# An antibody Fv against a Serratia Mu transposase C-terminal domain-containing protein

The target is a Mu transposase C-terminal domain-containing protein from Serratia: MKANEILMRKVMKGKLHVYGSVYFSKELENVSGKVVLVSFDTSAPDNLTVQLTDGSYVCTANRVEMINRSPYRPSKGSALNR

The starting Fv, numbered sequentially along each chain: VH: QVQLLESGAVLARPGTSVKISCKASGFTLASSAIHWVKQRPGQGLEWIGGNTISSGLKMYDPKFQGRVTITADTSTSTVFMELSSLRSEDTAVYYCARLDETGFGYWGQGTLVTVSS VL: DIQMTQSPSSLSASVGDRVTITCKASQDILNLLSWYQQKPEKAPKSLIYYADRLVDGVPSRFSGSGSGTDYTLTISSLQPEDFATYYCLQMSNRHWTFGGGTKVEIK

In silico complex, binder last:
Amino acid sequence: MKANEILMRKVMKGKLHVYGSVYFSKELENVSGKVVLVSFDTSAPDNLTVQLTDGSYVCTANRVEMINRSPYRPSKGSALNR
Amino acid sequence: QVQLLESGAVLARPGTSVKISCKASGFTLASSAIHWVKQRPGQGLEWIGGNTISSGLKMYDPKFQGRVTITADTSTSTVFMELSSLRSEDTAVYYCARLDETGFGYWGQGTLVTVSS
Amino acid sequence: DIQMTQSPSSLSASVGDRVTITCKASQDILNLLSWYQQKPEKAPKSLIYYADRLVDGVPSRFSGSGSGTDYTLTISSLQPEDFATYYCLQMSNRHWTFGGGTKVEIK
Repeated sequence: MKANEILMRKVMKGKLHVYGSVYFSKELENVSGKVVLVSFDTSAPDNLTVQLTDGSYVCTANRVEMINRSPYRPSKGSALNR
Repeated sequence: QVQLLESGAVLARPGTSVKISCKASGFTLASSAIHWVKQRPGQGLEWIGGNTISSGLKMYDPKFQGRVTITADTSTSTVFMELSSLRSEDTAVYYCARLDETGFGYWGQGTLVTVSS
Repeated sequence: DIQMTQSPSSLSASVGDRVTITCKASQDILNLLSWYQQKPEKAPKSLIYYADRLVDGVPSRFSGSGSGTDYTLTISSLQPEDFATYYCLQMSNRHWTFGGGTKVEIK
């Protein structure tokens, strides 16, 4: 397992918003409105692994937009998770 | 119907280990996520960690500092939590719970662990 | 880690009272907050998820509200079976955190 971060997020209009970036895959449209588990490698955050809360795989979502262009970093204790 | 049945109460000495089981029925454990929650006598709920069994992804609260290990045996539909280097503050009820879209939608009955000095 | 401050820690109320319980998060948790009820010697029971969604089978006198960092559980007309301890849980980021709990007692 290469993932070192896991989050929960609601799929909003077929997209995921994580730390000021927008992620997409066609399969997300089928689970829009659901809360999903999102896992990724913080050193390579261009892709997310998306699972339902029961652990079933949904997709790998790709970064398609970077909304926050400021180099904001998470506070201490949330290191690379953010 | 979903059920989680935990193993019986344990009396343990400080410095030893305990391994608690949580047997699942009414759902497929291999496609599930099972978490553990601690409650000291008269105190609140505290999240320990969990296992998303299909992916092997595990999460632990750092307060347990590598003393906790959560494992699963899908052939017996059982999840285990092992807590080592026991101390008096580990005296608590330990719940297993299944994660679903409502959060922790199903809970075991709790296992009392007593660590006597 | 995200800290959850739940208040009050206890309250006394009569049957029929409106009860409100609050949870404040140290950062935005994106409505990824659930509420649980626990009676003595029993496992917790799920009430509300995603801040305001009622779990099936939970009476409609229970409701949740809030967004961002501030969340509220409301019991519109307290019933005898509602005397219990209530907890919030944030599930936005790992190292999930419960609030400290609110004990609702008979006045």

All structures here are predicted, and every binding outcome is computed from them, not measured.

## CDR-H3 and its neighbours

The first trial combines heavy E101R + light L32F. Heavy Glu101 makes a backbone hydrogen bond to target Thr53, and light Leu32 rests against target Met8, Arg9 and Val35. Predicted affinity falls, and no reliable pose emerges. Either the charge reversal or the bulkier ring could be responsible.

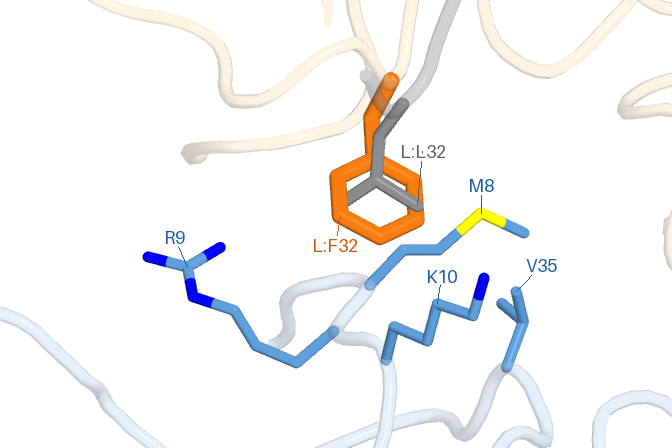
Light L32F beside target Met8, Arg9, Lys10 and Val35, with the old side chain gray, the new one orange and target residues blue. In every panel, a dashed line is a polar contact in that particular model; some don't hold up in repeat predictions, and the text doesn't count them.

In heavy S32G + T52S + L99F, the original Ser32 shares a backbone hydrogen bond with target Asp54, Thr52 has only glancing contacts, and Leu99 lies against target Leu37. The modelled interaction is about as strong as before, so the starting design remains the incumbent. In a shifted pose, heavy Phe99 meets target Met8 and Thr53, and heavy Ser52 bonds to the Thr53 backbone. These gains may offset lost contacts, including the Ser32 bond.

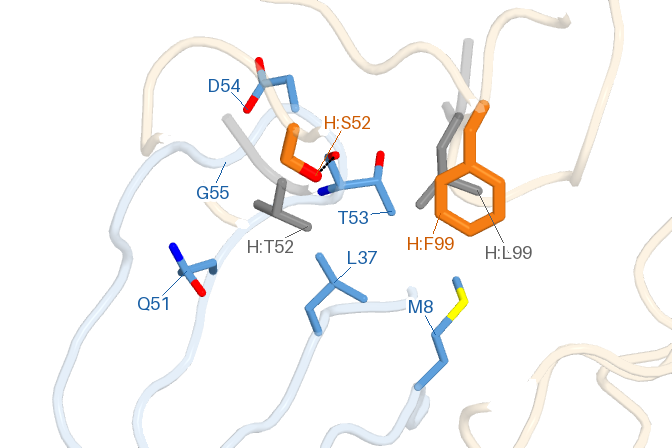
Heavy T52S + L99F near target Met8, Leu37, Thr53 and Asp54.

Heavy L57E + M59L + L99S replaces two side chains covering target Ile6 and one covering Leu37. The variant comes out far behind in the prediction, without a dependable pose. Two leucines become polar, which probably leaves those nonpolar target residues poorly covered.

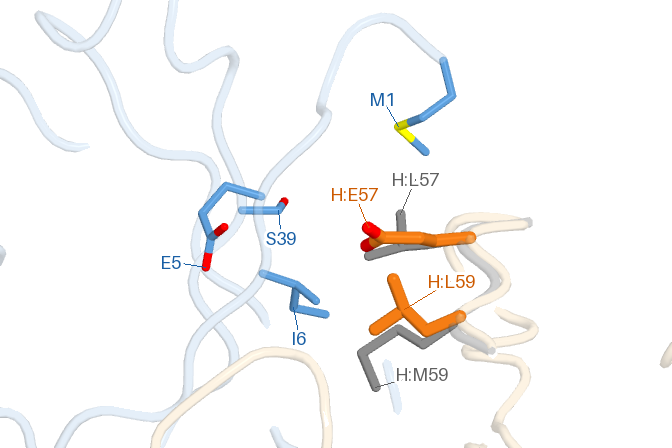
Heavy L57E + M59L laid onto the incumbent's pose, near target Glu5 and Ile6.

## Around target Met8, Arg9 and Leu37

Light S92D alters a serine that hydrogen-bonds to target Arg9 and pairs backbones with Met8. The modelled interaction gets weaker. The aspartate forms a salt bridge with Arg9, but the Met8 bond disappears, as does packing on target Leu7 and Val35. An exposed ion pair apparently cannot repay the loss of close fit.

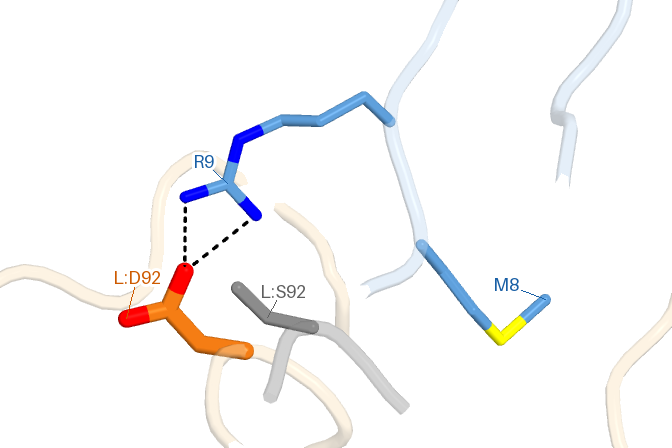
Light S92D with target Met8 and Arg9.

Heavy L99D + D100S changes the leucine on target Leu37 and an aspartate that just grazes Thr53. Predicted affinity falls sharply, and the pose becomes uncertain. Burying a carboxylate against leucine is a plausible cost, though the loss of heavy Asp100 may also matter.

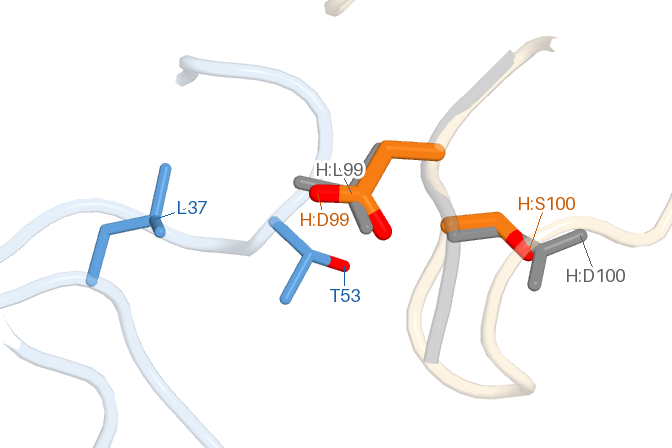
Heavy L99D + D100S laid onto the incumbent's pose, by target Leu37 and Thr53.

Light S92L + N93Q replaces two residues that hydrogen-bond to target Arg9; Asn93 also touches target Leu7. This variant is expected to be a weaker binder. Light Gln93 reaches target Tyr19, but light Leu92 only skims the strand, suggesting that the new bond does not replace those lost.

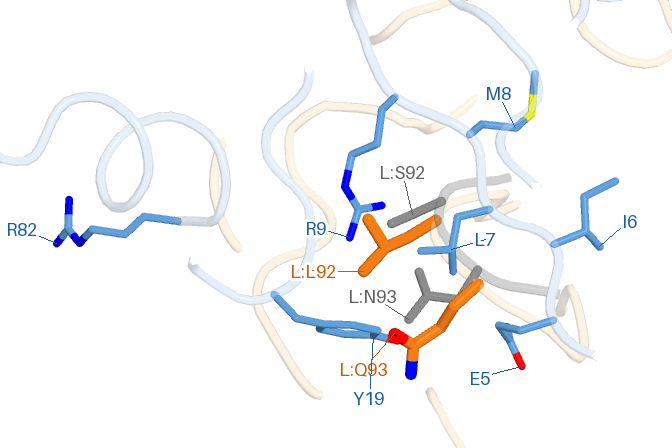
Light S92L + N93Q near target Leu7, Met8, Arg9 and Tyr19.

Heavy L99S + light S92I acts on both the leucine covering target Leu37 and the serine bonded to Met8 and Arg9. The pair is predicted to be very harmful, leaving no trustworthy pose. Blame cannot be divided, but all three variants with a polar heavy residue 99 fare this badly.

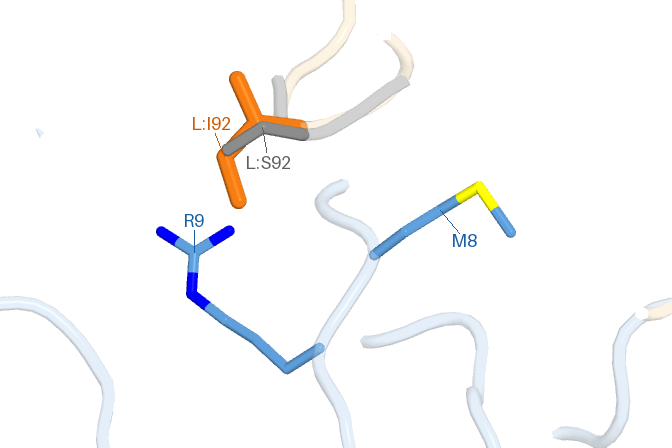
Light S92I laid onto the incumbent's pose, with target Met8 and Arg9.

## CDR-H2 and CDR-L3

Heavy S55V changes a serine in faint contact with target Gln51. It is predicted to be harmless but brings no clear gain, and is not kept. The valine only brushes target Ser39 and Gln51, so this position probably contributes little.

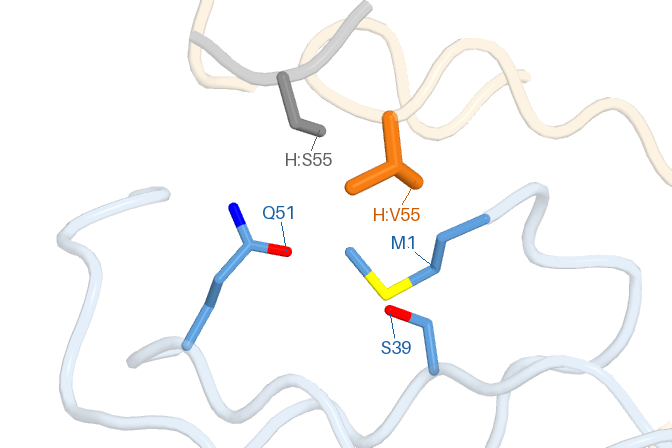
Heavy S55V near target Ser39 and Gln51.

The next trial is heavy S54R + light M91N + R94K. Heavy Ser54 bonds to the backbone of target Gly55, and light Met91 sits against target Met8. Light Arg94 bonds to the target's Asn4 backbone, forms a salt bridge with Glu5 and touches Ile6. Predicted affinity rises greatly, and this becomes the incumbent. Heavy Arg54 lies along target Gly55 and Ser56, while light Asn91 hardly reaches Met8. Light Lys94 gives up the salt bridge but adds a backbone pairing with Ile6. A closer fit to that strand may help, although no change is tested alone.

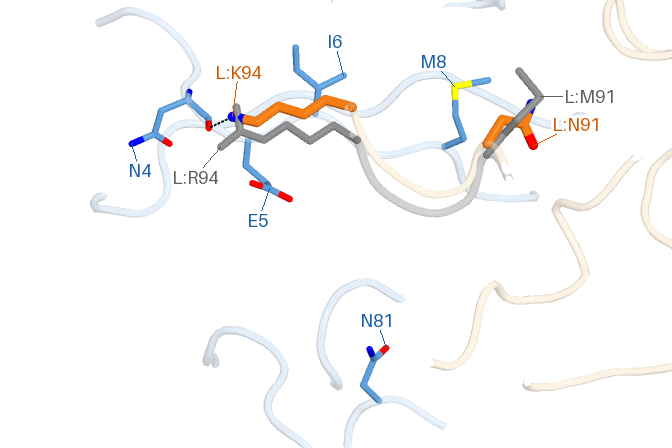
Light M91N + R94K with target Asn4, Glu5, Ile6 and Met8.

Light S92F + N93G follows. In the new incumbent, Ser92 makes backbone bonds with target Met8 and Arg9, while Asn93 scarcely touches Ile6 and Leu7. The modelled interaction gets stronger, and both changes are carried forward. Light Phe92 keeps the Arg9 backbone bond and lies against that residue, while heavy Leu99 gains packing on target Met8 and Leu37. A flat ring suits arginine's long side chain, and the glycine may let the loop accommodate it.

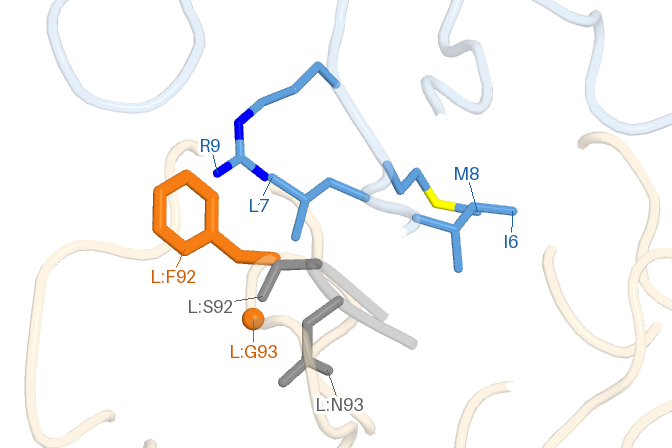
Light S92F + N93G along target Ile6, Leu7, Met8 and Arg9.

Light G93P changes that glycine, which has only marginal contact with target Leu7. The variant falls far behind in the prediction and has no well-defined pose. Proline restricts the backbone and removes its amide hydrogen, so loop shape is a likelier cause than lost contact.

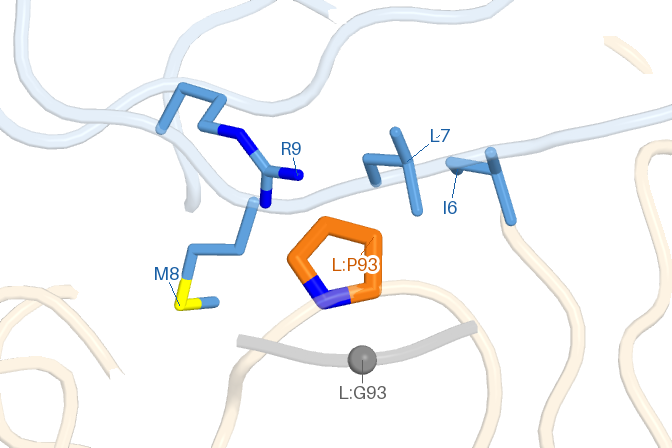
Light G93P laid onto the incumbent's pose, along target Ile6 to Arg9.

## The two ends of the interface

In heavy S32E + light L32H + Y50F, heavy Ser32 initially grazes target Asp54 and Gly55. Light Leu32 covers target Met8 and Val35, and light Tyr50 covers Lys10 and Val35. The modelled interaction gets much weaker. The pose shifts, heavy Glu32 finds no stable partner, and both light residues leave Val35, with His32 turning to target Arg9 and Lys10. Lost nonpolar packing may contribute, as may placing an acid near target Asp54.

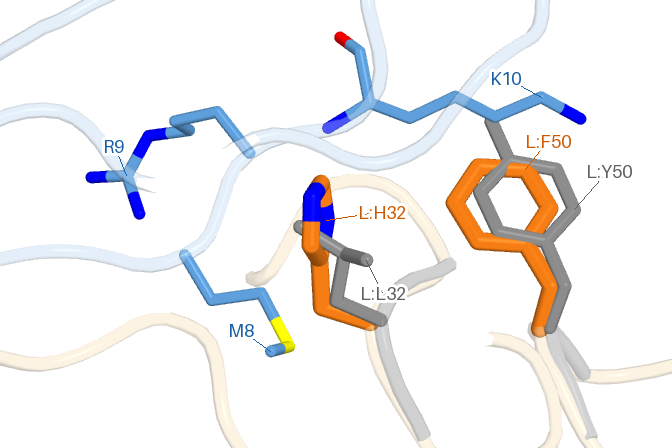
Light L32H + Y50F near target Met8, Arg9 and Lys10, with the old binder laid onto the new pose.

Heavy T52V + L57M + E101L replaces Thr52, now on target Ile6; Leu57, on Ala3, Asn4 and Ile6; and Glu101, with its backbone bond to Thr53. Predicted affinity drops steeply. With no credible pose the cause stays open, but added hydrophobicity is evidently not enough.

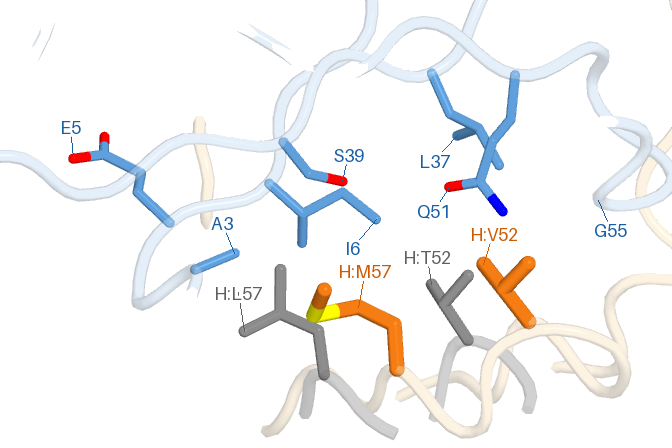
Heavy T52V + L57M near target Ala3, Ile6 and Leu37.

Heavy R54I + E101N changes residues hydrogen-bonded to target Gly55 and Thr53, respectively. The pair is predicted to be harmful. Heavy Asn101 preserves its backbone bond, whereas heavy Ile54 loses the bond to Gly55, and light Leu32 slips off target Met8. Isoleucine's lack of a side-chain donor is a possible explanation.

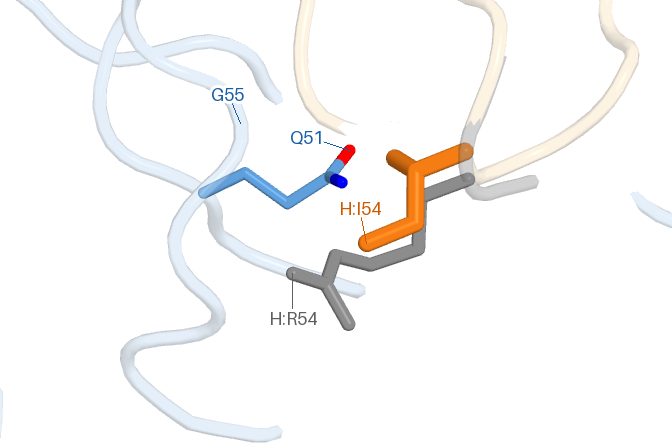
Heavy R54I with target Gln51 and Gly55.

## The faces over target Met8 and Ile6

Light Y50F + W96D alters the rings lying on target Lys10 and Val35 (Tyr50) and on Met8 (Trp96). A much weaker binder is expected. Light Phe50 retains both contacts, but light Asp96 makes no lasting one, and light Leu32 also loses Met8. Uncovering the methionine is the likelier cause.

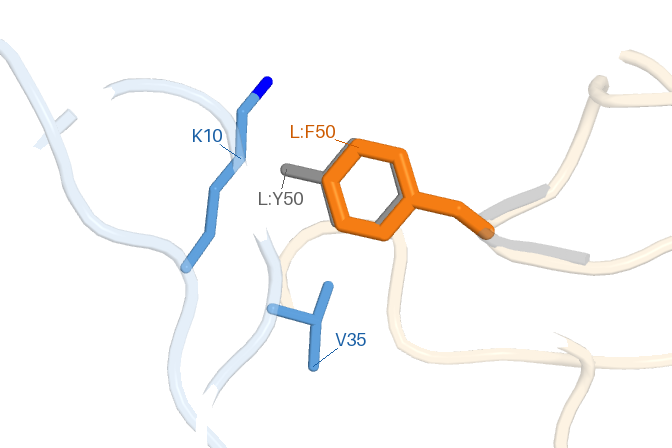
Light Y50F with target Lys10 and Val35.

Heavy S32H + light F92Y + K94V changes the serine near target Asp54, the phenylalanine on Arg9 and the lysine now resting on Glu5. Predicted affinity falls a long way. Yet both light positions keep their contacts, and heavy His32 adds bonds to the backbone of target Thr53 and Asp54. The contacts do not explain this result.

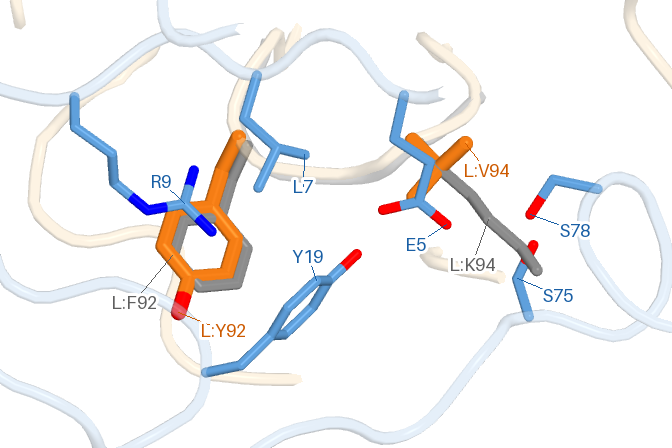
Light F92Y + K94V near target Glu5 and Arg9, with the old binder laid onto the new pose.

Heavy T52Y enlarges a threonine that touches target Ile6. It comes out ahead in the prediction and is kept. The tyrosine reaches both Ile6 and Leu37, probably filling space between two nonpolar side chains that threonine cannot span.

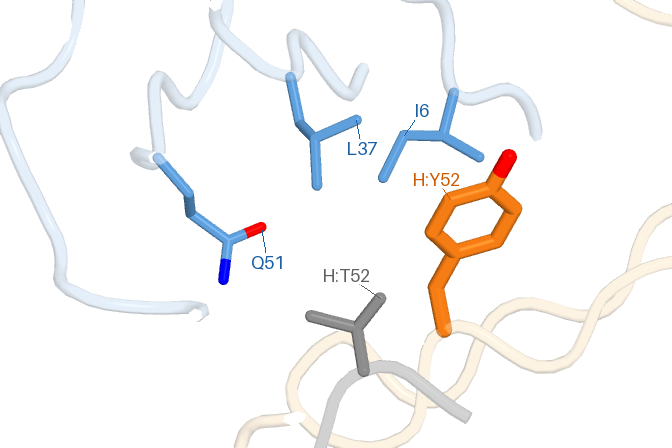
Heavy T52Y with target Ile6, Leu37 and Gln51.

## What the target wants

The best design carries heavy T52Y + S54R and light M91N + S92F + N93G + R94K. It is expected to be a far stronger binder than the start, and its interface is predicted with confidence.

Its sequence: VH: QVQLLESGAVLARPGTSVKISCKASGFTLASSAIHWVKQRPGQGLEWIGGNYIRSGLKMYDPKFQGRVTITADTSTSTVFMELSSLRSEDTAVYYCARLDETGFGYWGQGTLVTVSS VL: DIQMTQSPSSLSASVGDRVTITCKASQDILNLLSWYQQKPEKAPKSLIYYADRLVDGVPSRFSGSGSGTDYTLTISSLQPEDFATYYCLQNFGKHWTFGGGTKVEIK

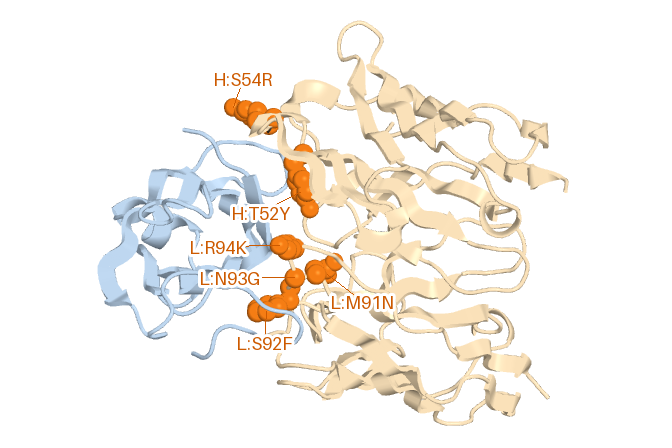
The final complex, with the target pale blue, the binder pale orange and side chains that differ from the start as orange spheres.

The predictions favor nonpolar cover for target Ile6, Met8, Val35 and Leu37. Heavy Tyr52, Leu57 and Met59 surround Ile6, heavy Leu99 spans Met8 and Leu37, light Trp96 and Leu32 meet Met8, and light Leu32 and Tyr50 cover Val35. Of these, only the tyrosine at heavy 52 is tested alone.

At the margins, they favor phenylalanine at light 92 against target Arg9, with glycine beside it, and a hydrogen-bond donor at heavy 54 for the target's Gly55 backbone. Light Asn91 and Lys94 belong to the largest predicted gain, though their shares are unknown.

They disfavor proline at light 93, aspartate at light 92 and, on the evidence of combined changes, polar replacements at heavy 57 and 99 or light 32 and 96. In these models, an added salt bridge or hydrogen bond is no substitute for close packing.